Mutating a minibinder against the tail terminator

The target is the tail terminator protein, or possibly one domain of it: MTTKREQILNQIATTLAPTAGINGRIYRSRVSALARAESPAMVVEPVRDDVEQNTSLPTLDWSLTVRVAVIVRSLVPDQAADAIVEDMHSRLMTDLTAGGYAIDVQPDTVNFELVEADQPAGVISCSYIVRYRTAVGDLTTS

The starting binder is a helical miniprotein of 63 residues: SPSYEEDENLILAILYVLADPDKDPEEIVREARDLIDEIKNEDMREAGRQALERYLRRAARRQ

The predicted pose of the binder on its target:
């Protein structure tokens, strides 16, 4: 049995695996992505999961912030990542319930970190808020 | 030391830390500095420092 959060993260990773330009290099861990030293690559990870308890029902309402980071090595990293980000976003917005595990998926922020040294690189971090519900006593169901 | 690939991965790790959408800026800076200190190639170490400095200038600019 896995939590709904883990089901959501797995579904997002599955939805994004065919994203153009990454050749299947999608990871659930930055350690795995960086150990491979291959780019472009994509990392899906939870950032925080905020909870509110429903006072009328035995349910918990969750707002999961998910980070989708695109790692590129390029002379103009944000430009090189642009098509990857476009396709990734389009795929996420096509599956707004994350395979039925979530209430919705909403875009949040995009952060850019770039280096233009001898080996220029960038990380484009796209965050999304995923709302979902569980039973109070059971993280695996709602 | 000649471990250039390892230093390249440290640069990406630094950028990944700096791009965190939700972590406290003080923790971001601490993690980035620790990663910069692991870089052996001096030019790459300086590139990491410059990435951190750009982050700090952005963080200092409040609306």
């Amino acid at each position: 049995m896995t939590t709904k959060r883990e089901q959501i993260l797995n579904q997002i990773a599955t939805t994004l695996a065919p994203t153009a330009g990454i050749n299947g290099r999608i990871y659930r861990s930055r350690v795995s992505a960086l150990a491979r030293a291959e780019s472009p690559a994509m990392v899906v990870e939870p950032v925080r999961d905020d909870v509110e308890q429903n006072t009328s029902l035995p349910t918990l309402d969750w707002s999961l912030t998910v980070r989708v980071a695109v790692i590129v090595r390029s002379l103009v990293p944000d430009q090189a990542a642009d098509a990857i980000v476009e396709d990734m976003h389009s795929r996420l917005m096509t599956d707004l319930t994350a395979g039925g595990y979530a209430i919705d998926v909403q875009p949040d922020t995009v952060n850019f970190e770039l280096v233009e040294a001898d080996q220029p690189a960038g990380v484009i971090s796209c965050s999304y808020i995923v709302r979902y519900r569980t039973a109070v006593g059971d993280l695996t169901t709602s | 030391s000649p471990s250039y690939e390892e230093d390249e991965n440290l640069i990406l790790a630094i950028l990944y830390v700096l791009a965190d959408p939700d972590k406290d800026p003080e923790e971001i800076v601490r993690e980035a500095r620790d990663l910069i200190d692991e870089i052996k190639n001096e030019d790459m170490r300086e590139a990491g420092r410059q990435a951190l400095e750009r982050y700090l200038r952005r963080a200092a600019r409040r609306q």

The site is a face of the target's strands, bordered by loops. It offers nonpolar side chains such as Ile71, Val115 and Val123 among charged ones such as Arg30, Glu45, Arg67 and Glu113. The binder lays its first helix across this face, with further contacts from the following loop and its third helix.

Every structure and binding effect here is computed, and none is measured. Each mutant is made from the best binder so far, the incumbent, and compared with it.

What happens if we change asparagine 9 to aspartate, in the binder's first helix?

Result: predicted binding is reduced. Asn9 hydrogen-bonds to the target's Arg73 and the backbone of Leu34, and rests against Ala37. Aspartate gives these up and only touches Ala35. It has a similar shape but cannot donate a hydrogen bond from its side chain, which may be what this loop needs.

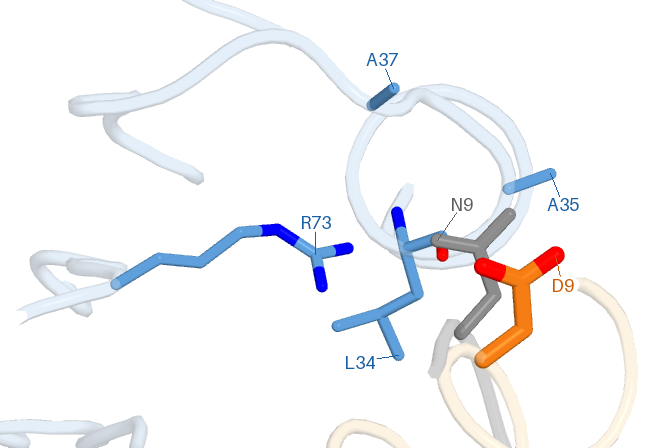
Asparagine 9 to aspartate beside the target's Leu34, Ala35, Ala37 and Arg73, with the old side chain gray, the new one orange and target residues blue. The close-ups each come from a single predicted structure, whose polar contacts are dashed; the text goes by what most predictions agree on, which may be fewer bonds.

Near the start of the same helix, what about tyrosine 4 to asparagine?

Result: predicted binding is unchanged. The tyrosine lies against the target's Gln119, while asparagine finds no lasting partner. A few contacts elsewhere also lapse, including the bond from the binder's Asn9 to the target's Arg73. The ring seems dispensable, but the incumbent stays.

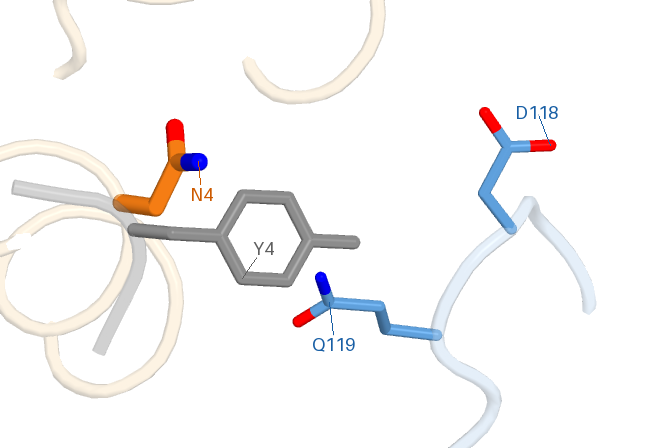
Tyrosine 4 to asparagine, with the target's Asp118 and Gln119.

Suppose we combine glutamate 8 to glutamine with asparagine 9 to aspartate?

Result: the pair reduces predicted binding. Gln8 keeps glutamate's contact with the target's Gln119 and adds a hydrogen bond to it. Asp9 now forms salt bridges with the target's Arg36 and Arg73, but again lacks the bond to the Leu34 backbone, and the binder's Asp20 loses its bridge to the target's Arg67. Both Asp9 mutants fare worse, which suggests that charge pairing does not replace that backbone bond. The glutamine's own effect is not isolated.

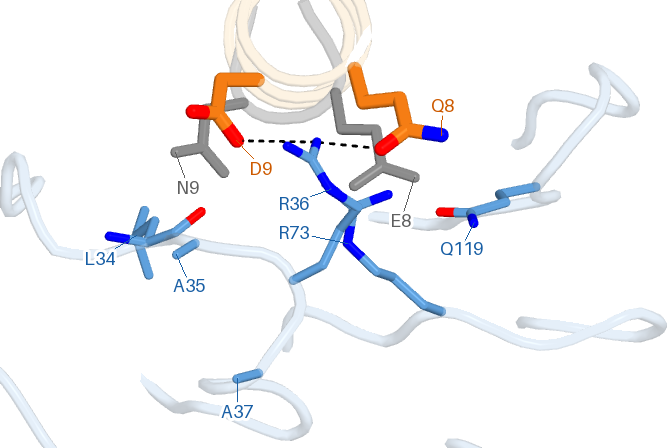
Glutamate 8 to glutamine and asparagine 9 to aspartate, with the target's Leu34, Arg36, Arg73 and Gln119.

At the far end of the first helix, how does alanine 19 to isoleucine fare?

Result: predicted binding is greatly reduced. Ala19 sits against the target's Glu113, close enough to the strands for its backbone to hydrogen-bond with Ser125. With isoleucine, the model cannot place the binder reliably. A branched side chain probably has no room where the two proteins come so close.

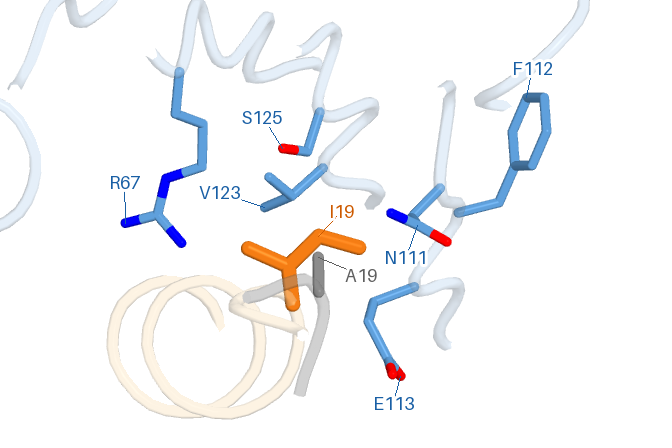
Alanine 19 to isoleucine, with the target's Arg67, Glu113, Val123 and Ser125.

What does leucine 12 to isoleucine do, in the middle of that helix?

Result: predicted binding is improved. Both side chains lie against the target's Ile71 and Arg73, so the differences appear elsewhere. The binder's Ala19 gains a backbone hydrogen bond to the target's Arg67, and its Leu15 reaches Leu114, while other contacts lapse, including Asp20's salt bridge. Moving the branch nearer the backbone may let the helix settle differently. This mutant becomes the incumbent.

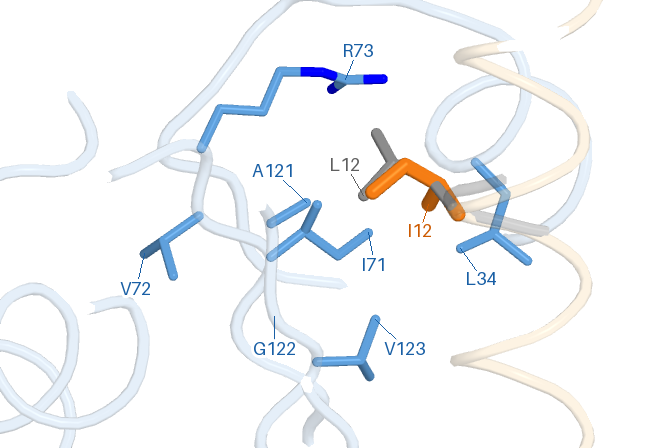
Leucine 12 to isoleucine, with the target's Leu34, Ile71, Arg73 and Val123.

And tyrosine 4 to glutamate, together with aspartate 20 to serine in the loop after the first helix?

Result: this combination improves predicted binding. Glu4 loses the ring's contact with the target's Gln119 and makes no stable replacement. Asp20 by now only grazes the target's Val47, Arg67 and Asn111, and serine only grazes Arg67. The contacts do not explain the gain, and neither mutation can be credited alone. Both are carried forward.

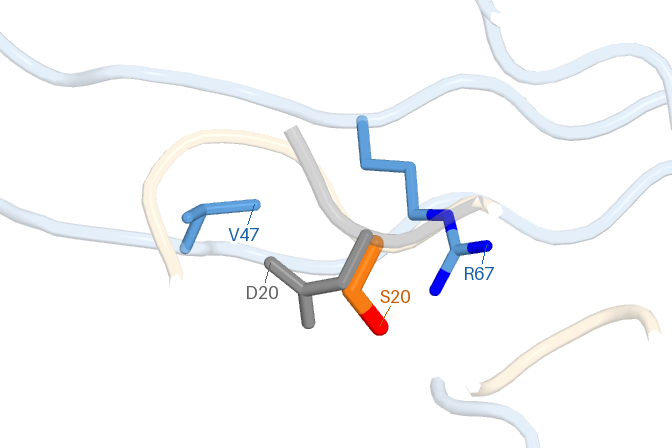
Aspartate 20 to serine, with the target's Val47 and Arg67.

One step along the loop, what follows from proline 21 to isoleucine?

Result: predicted binding is reduced. Proline nestles against the target's Val47, Arg67 and Ser127. Isoleucine keeps these and adds Ser125, while the backbone of the binder's Ser20 gains a hydrogen bond to the target's Asn111. The added contacts do not account for the decline. Proline's ring restrains the backbone, so it may be holding the loop in a useful shape.

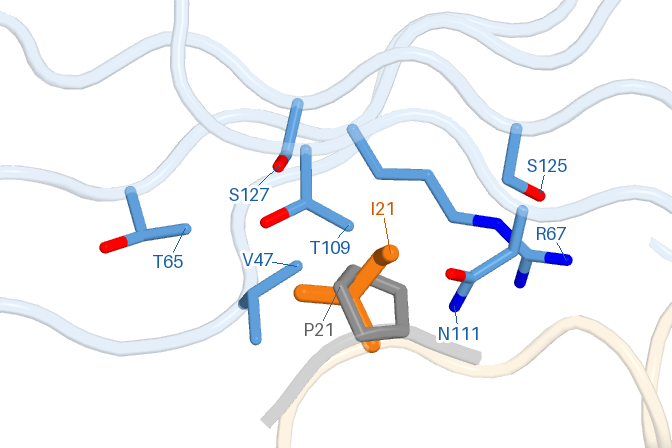
Proline 21 to isoleucine, with the target's Val47, Arg67, Asn111, Ser125 and Ser127.

What if tyrosine 16 to aspartate, in the first helix, comes with alanine 47 to methionine, in the third?

Result: there is a large reduction in predicted binding, and no trustworthy bound arrangement emerges. Tyr16 normally spreads across the target's Arg30, Val43, Glu45, Arg67 and Ala69, hydrogen-bonding to Glu45 and, through its backbone, to Arg67. Aspartate would remove the ring and put a negative charge near Glu45. That is a plausible cause, but the binder's Ala47, which only brushes the target's Val115 and Ala117, grows at the same time, so the blame cannot be divided.

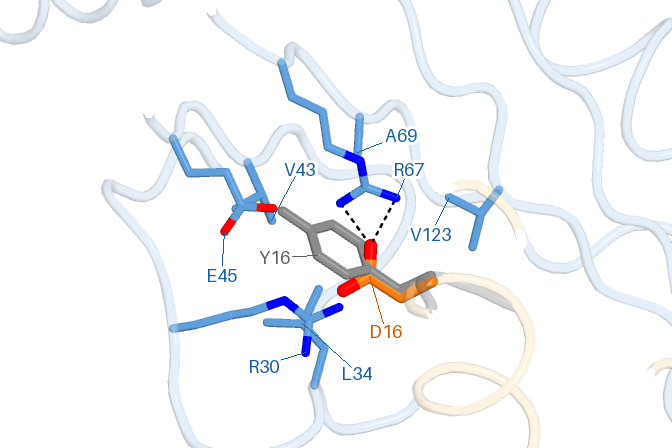
Tyrosine 16 to aspartate, with the target's Arg30, Val43, Glu45, Arg67 and Ala69.

Back in the loop, how about proline 21 to tryptophan?

Result: predicted binding is sharply reduced. Tryptophan keeps the target's Ser127 but trades Val47 and Arg67 for Asn111. The binder's Ala19 also loses its backbone hydrogen bonds to the target's Arg67 and Ser125. Like isoleucine, tryptophan removes proline's restraint, and its greater bulk may also pry the end of the helix away.

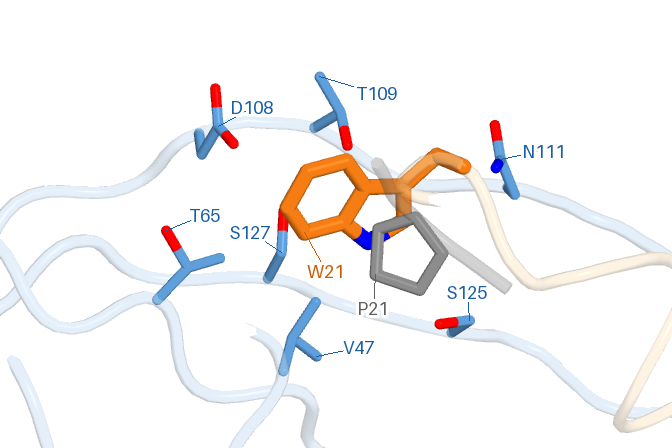
Proline 21 to tryptophan, with the target's Val47, Asn111, Ser125 and Ser127.

In the third helix, what comes of tyrosine 55 to glutamine?

Result: this mutation reduces predicted binding. Tyrosine hardly meets the target's Glu113, whereas glutamine settles against it, and the binder's Asn9 regains its hydrogen bond to the target's Arg73. These gains leave the outcome unexplained. Perhaps the ring helps support the binder's own fold.

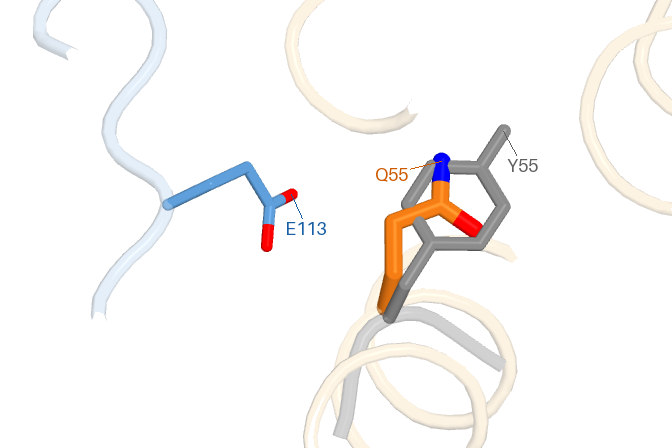
Tyrosine 55 to glutamine, with the target's Glu113.

Earlier in that helix, what is the effect of alanine 47 to glutamine?

Result: predicted binding is reduced. Glutamine presses on the target's Val115, which alanine only skims. The binder's Met44 comes against the target's Gln119, while its Glu8 loses a hydrogen bond to that residue. A longer side chain may disturb the fit against this target loop, a reading also compatible with the mutant that carried methionine here.

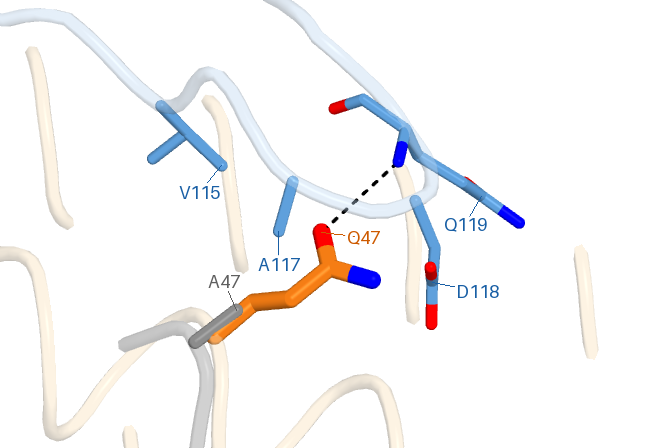
Alanine 47 to glutamine, with the target's Val115, Ala117 and Gln119.

Returning to the first helix, what do we get from alanine 13 to aspartate?

Result: predicted binding is improved. Alanine scarcely reaches the target's Arg30, but aspartate forms a salt bridge with it. The binder's Ile12 now contacts Arg30 in place of Arg73, and its Asn9 gains hydrogen bonds to Arg30 and the Leu34 backbone. The new charge probably helps hold the arginine where its neighbours can use it, without sacrificing a hydrogen-bond donor as Asp9 does. This is the new incumbent.

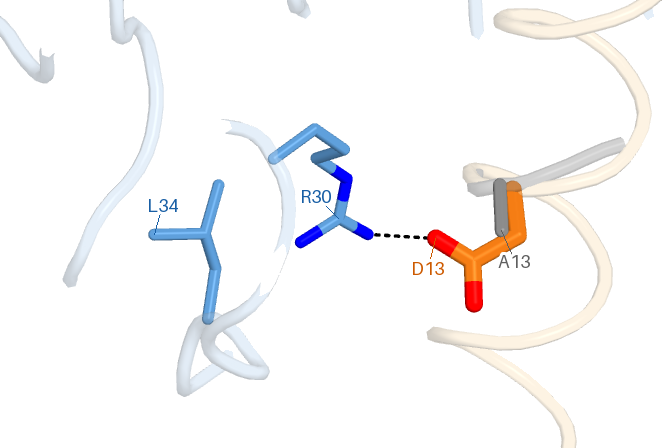
Alanine 13 to aspartate, with the target's Arg30 and Leu34.

Two residues on, what happens with leucine 15 to alanine?

Result: the change improves predicted binding. Leucine touches the target from Glu113 to Val115 and from Ala121 to Val123, while alanine keeps only Ala121 and Val123. The binder's Pro21 lets go of the target's Val47, but its Ile12 gains Leu34, Arg73 and Ala121. The smaller side chain may let the helix sit more snugly, so a residue with many contacts is not necessarily the best fit. Ala15 joins the incumbent.

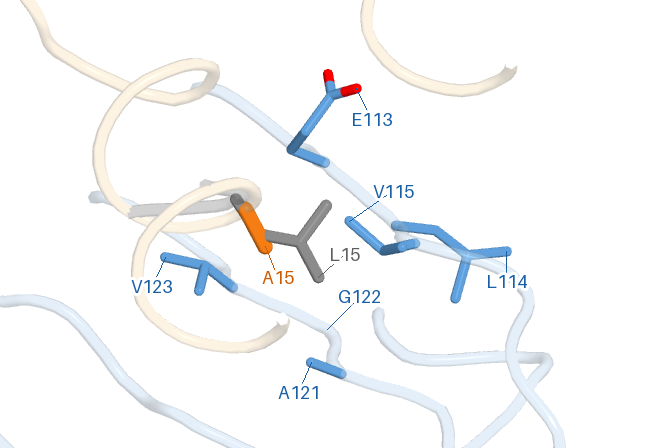
Leucine 15 to alanine, with the target's Glu113, Val115, Ala121 and Val123.

Late in the third helix, what about arginine 58 to histidine?

Result: predicted binding stays about the same. Arginine forms a salt bridge with the target's Glu113, while the shorter, mostly neutral histidine makes no persistent contact. The bridge seems to contribute little, as is common where water competes for charged groups. The incumbent keeps arginine.

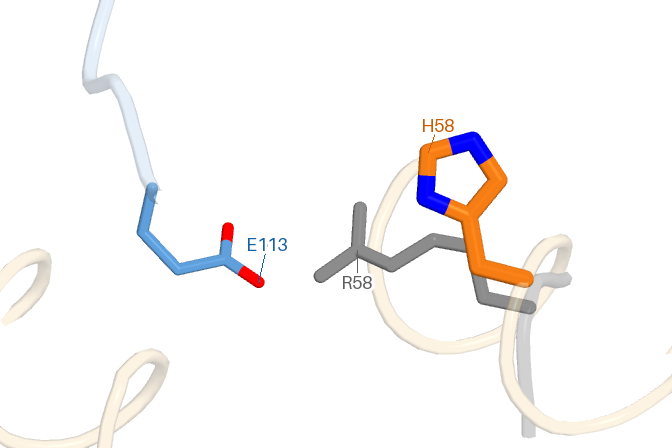
Arginine 58 to histidine, with the target's Glu113.

And at the same position, arginine 58 to lysine?

Result: predicted binding is again unchanged. Lysine preserves the positive charge and the bridge to the target's Glu113. Since keeping and losing the bridge give similar outcomes, this position appears tolerant. The incumbent stands.

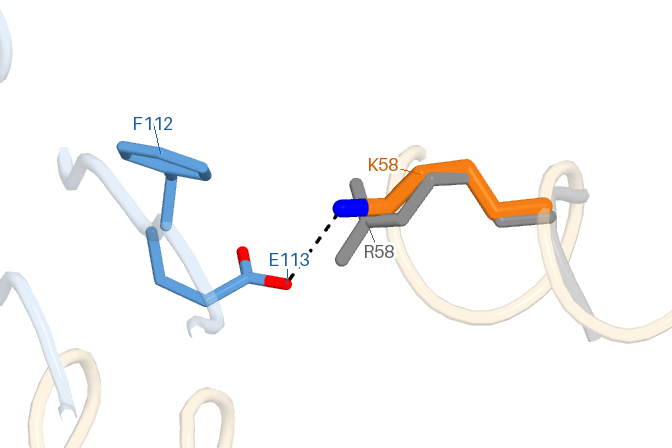
Arginine 58 to lysine, with the target's Phe112 and Glu113.

One turn earlier, how does arginine 54 to isoleucine compare?

Result: there is no appreciable change in predicted binding. Arginine hydrogen-bonds to the backbone of the target's Leu114. Isoleucine cannot, and it finds no other regular partner, so this bond also seems expendable. The mutation is not kept.

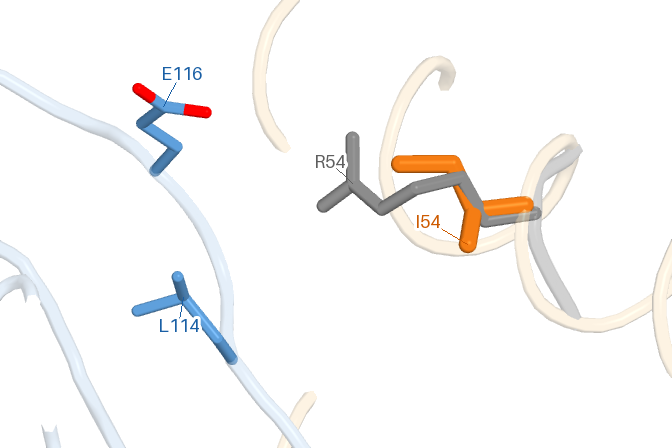
Arginine 54 to isoleucine, with the target's Leu114 and Glu116.

The best design overall carries tyrosine 4 to glutamate, leucine 12 to isoleucine, alanine 13 to aspartate, leucine 15 to alanine and aspartate 20 to serine: SPSEEEDENLIIDIAYVLASPDKDPEEIVREARDLIDEIKNEDMREAGRQALERYLRRAARRQ

Its predicted binding is greatly improved over the start, and its interface is modelled with confidence. In this complex the binder's Glu4 and Glu8 both form salt bridges with the target's Arg36, although Glu4 had no stable partner when introduced.

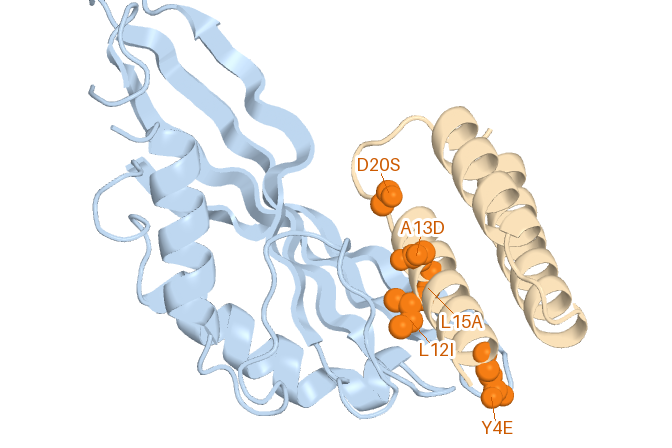
The whole final complex, with the target pale blue, the binder pale orange and the side chains that differ from the start as orange spheres.

So what does this target want from a binder? The predictions favor an interface carried by the first helix. At position 9 they prefer asparagine, able to hydrogen-bond to the target's Leu34 backbone, at 12 isoleucine against Ile71 and Arg73, and at 13 aspartate paired with Arg30. Tyr16 appears to be an anchor beside the target's Glu45, though it is never mutated alone. Alanine is favored at 15 and 19, where the helix lies close to the target's strands, and at 47, with proline in the loop at 21.

The binder's positions 4, 54 and 58 look tolerant, and serine at 20 is supported only together with glutamate at 4. The predictions argue against aspartate at 9, added bulk at 15, 19 or 47, replacing Pro21, and trading Tyr55 for glutamine, even where such changes add contacts.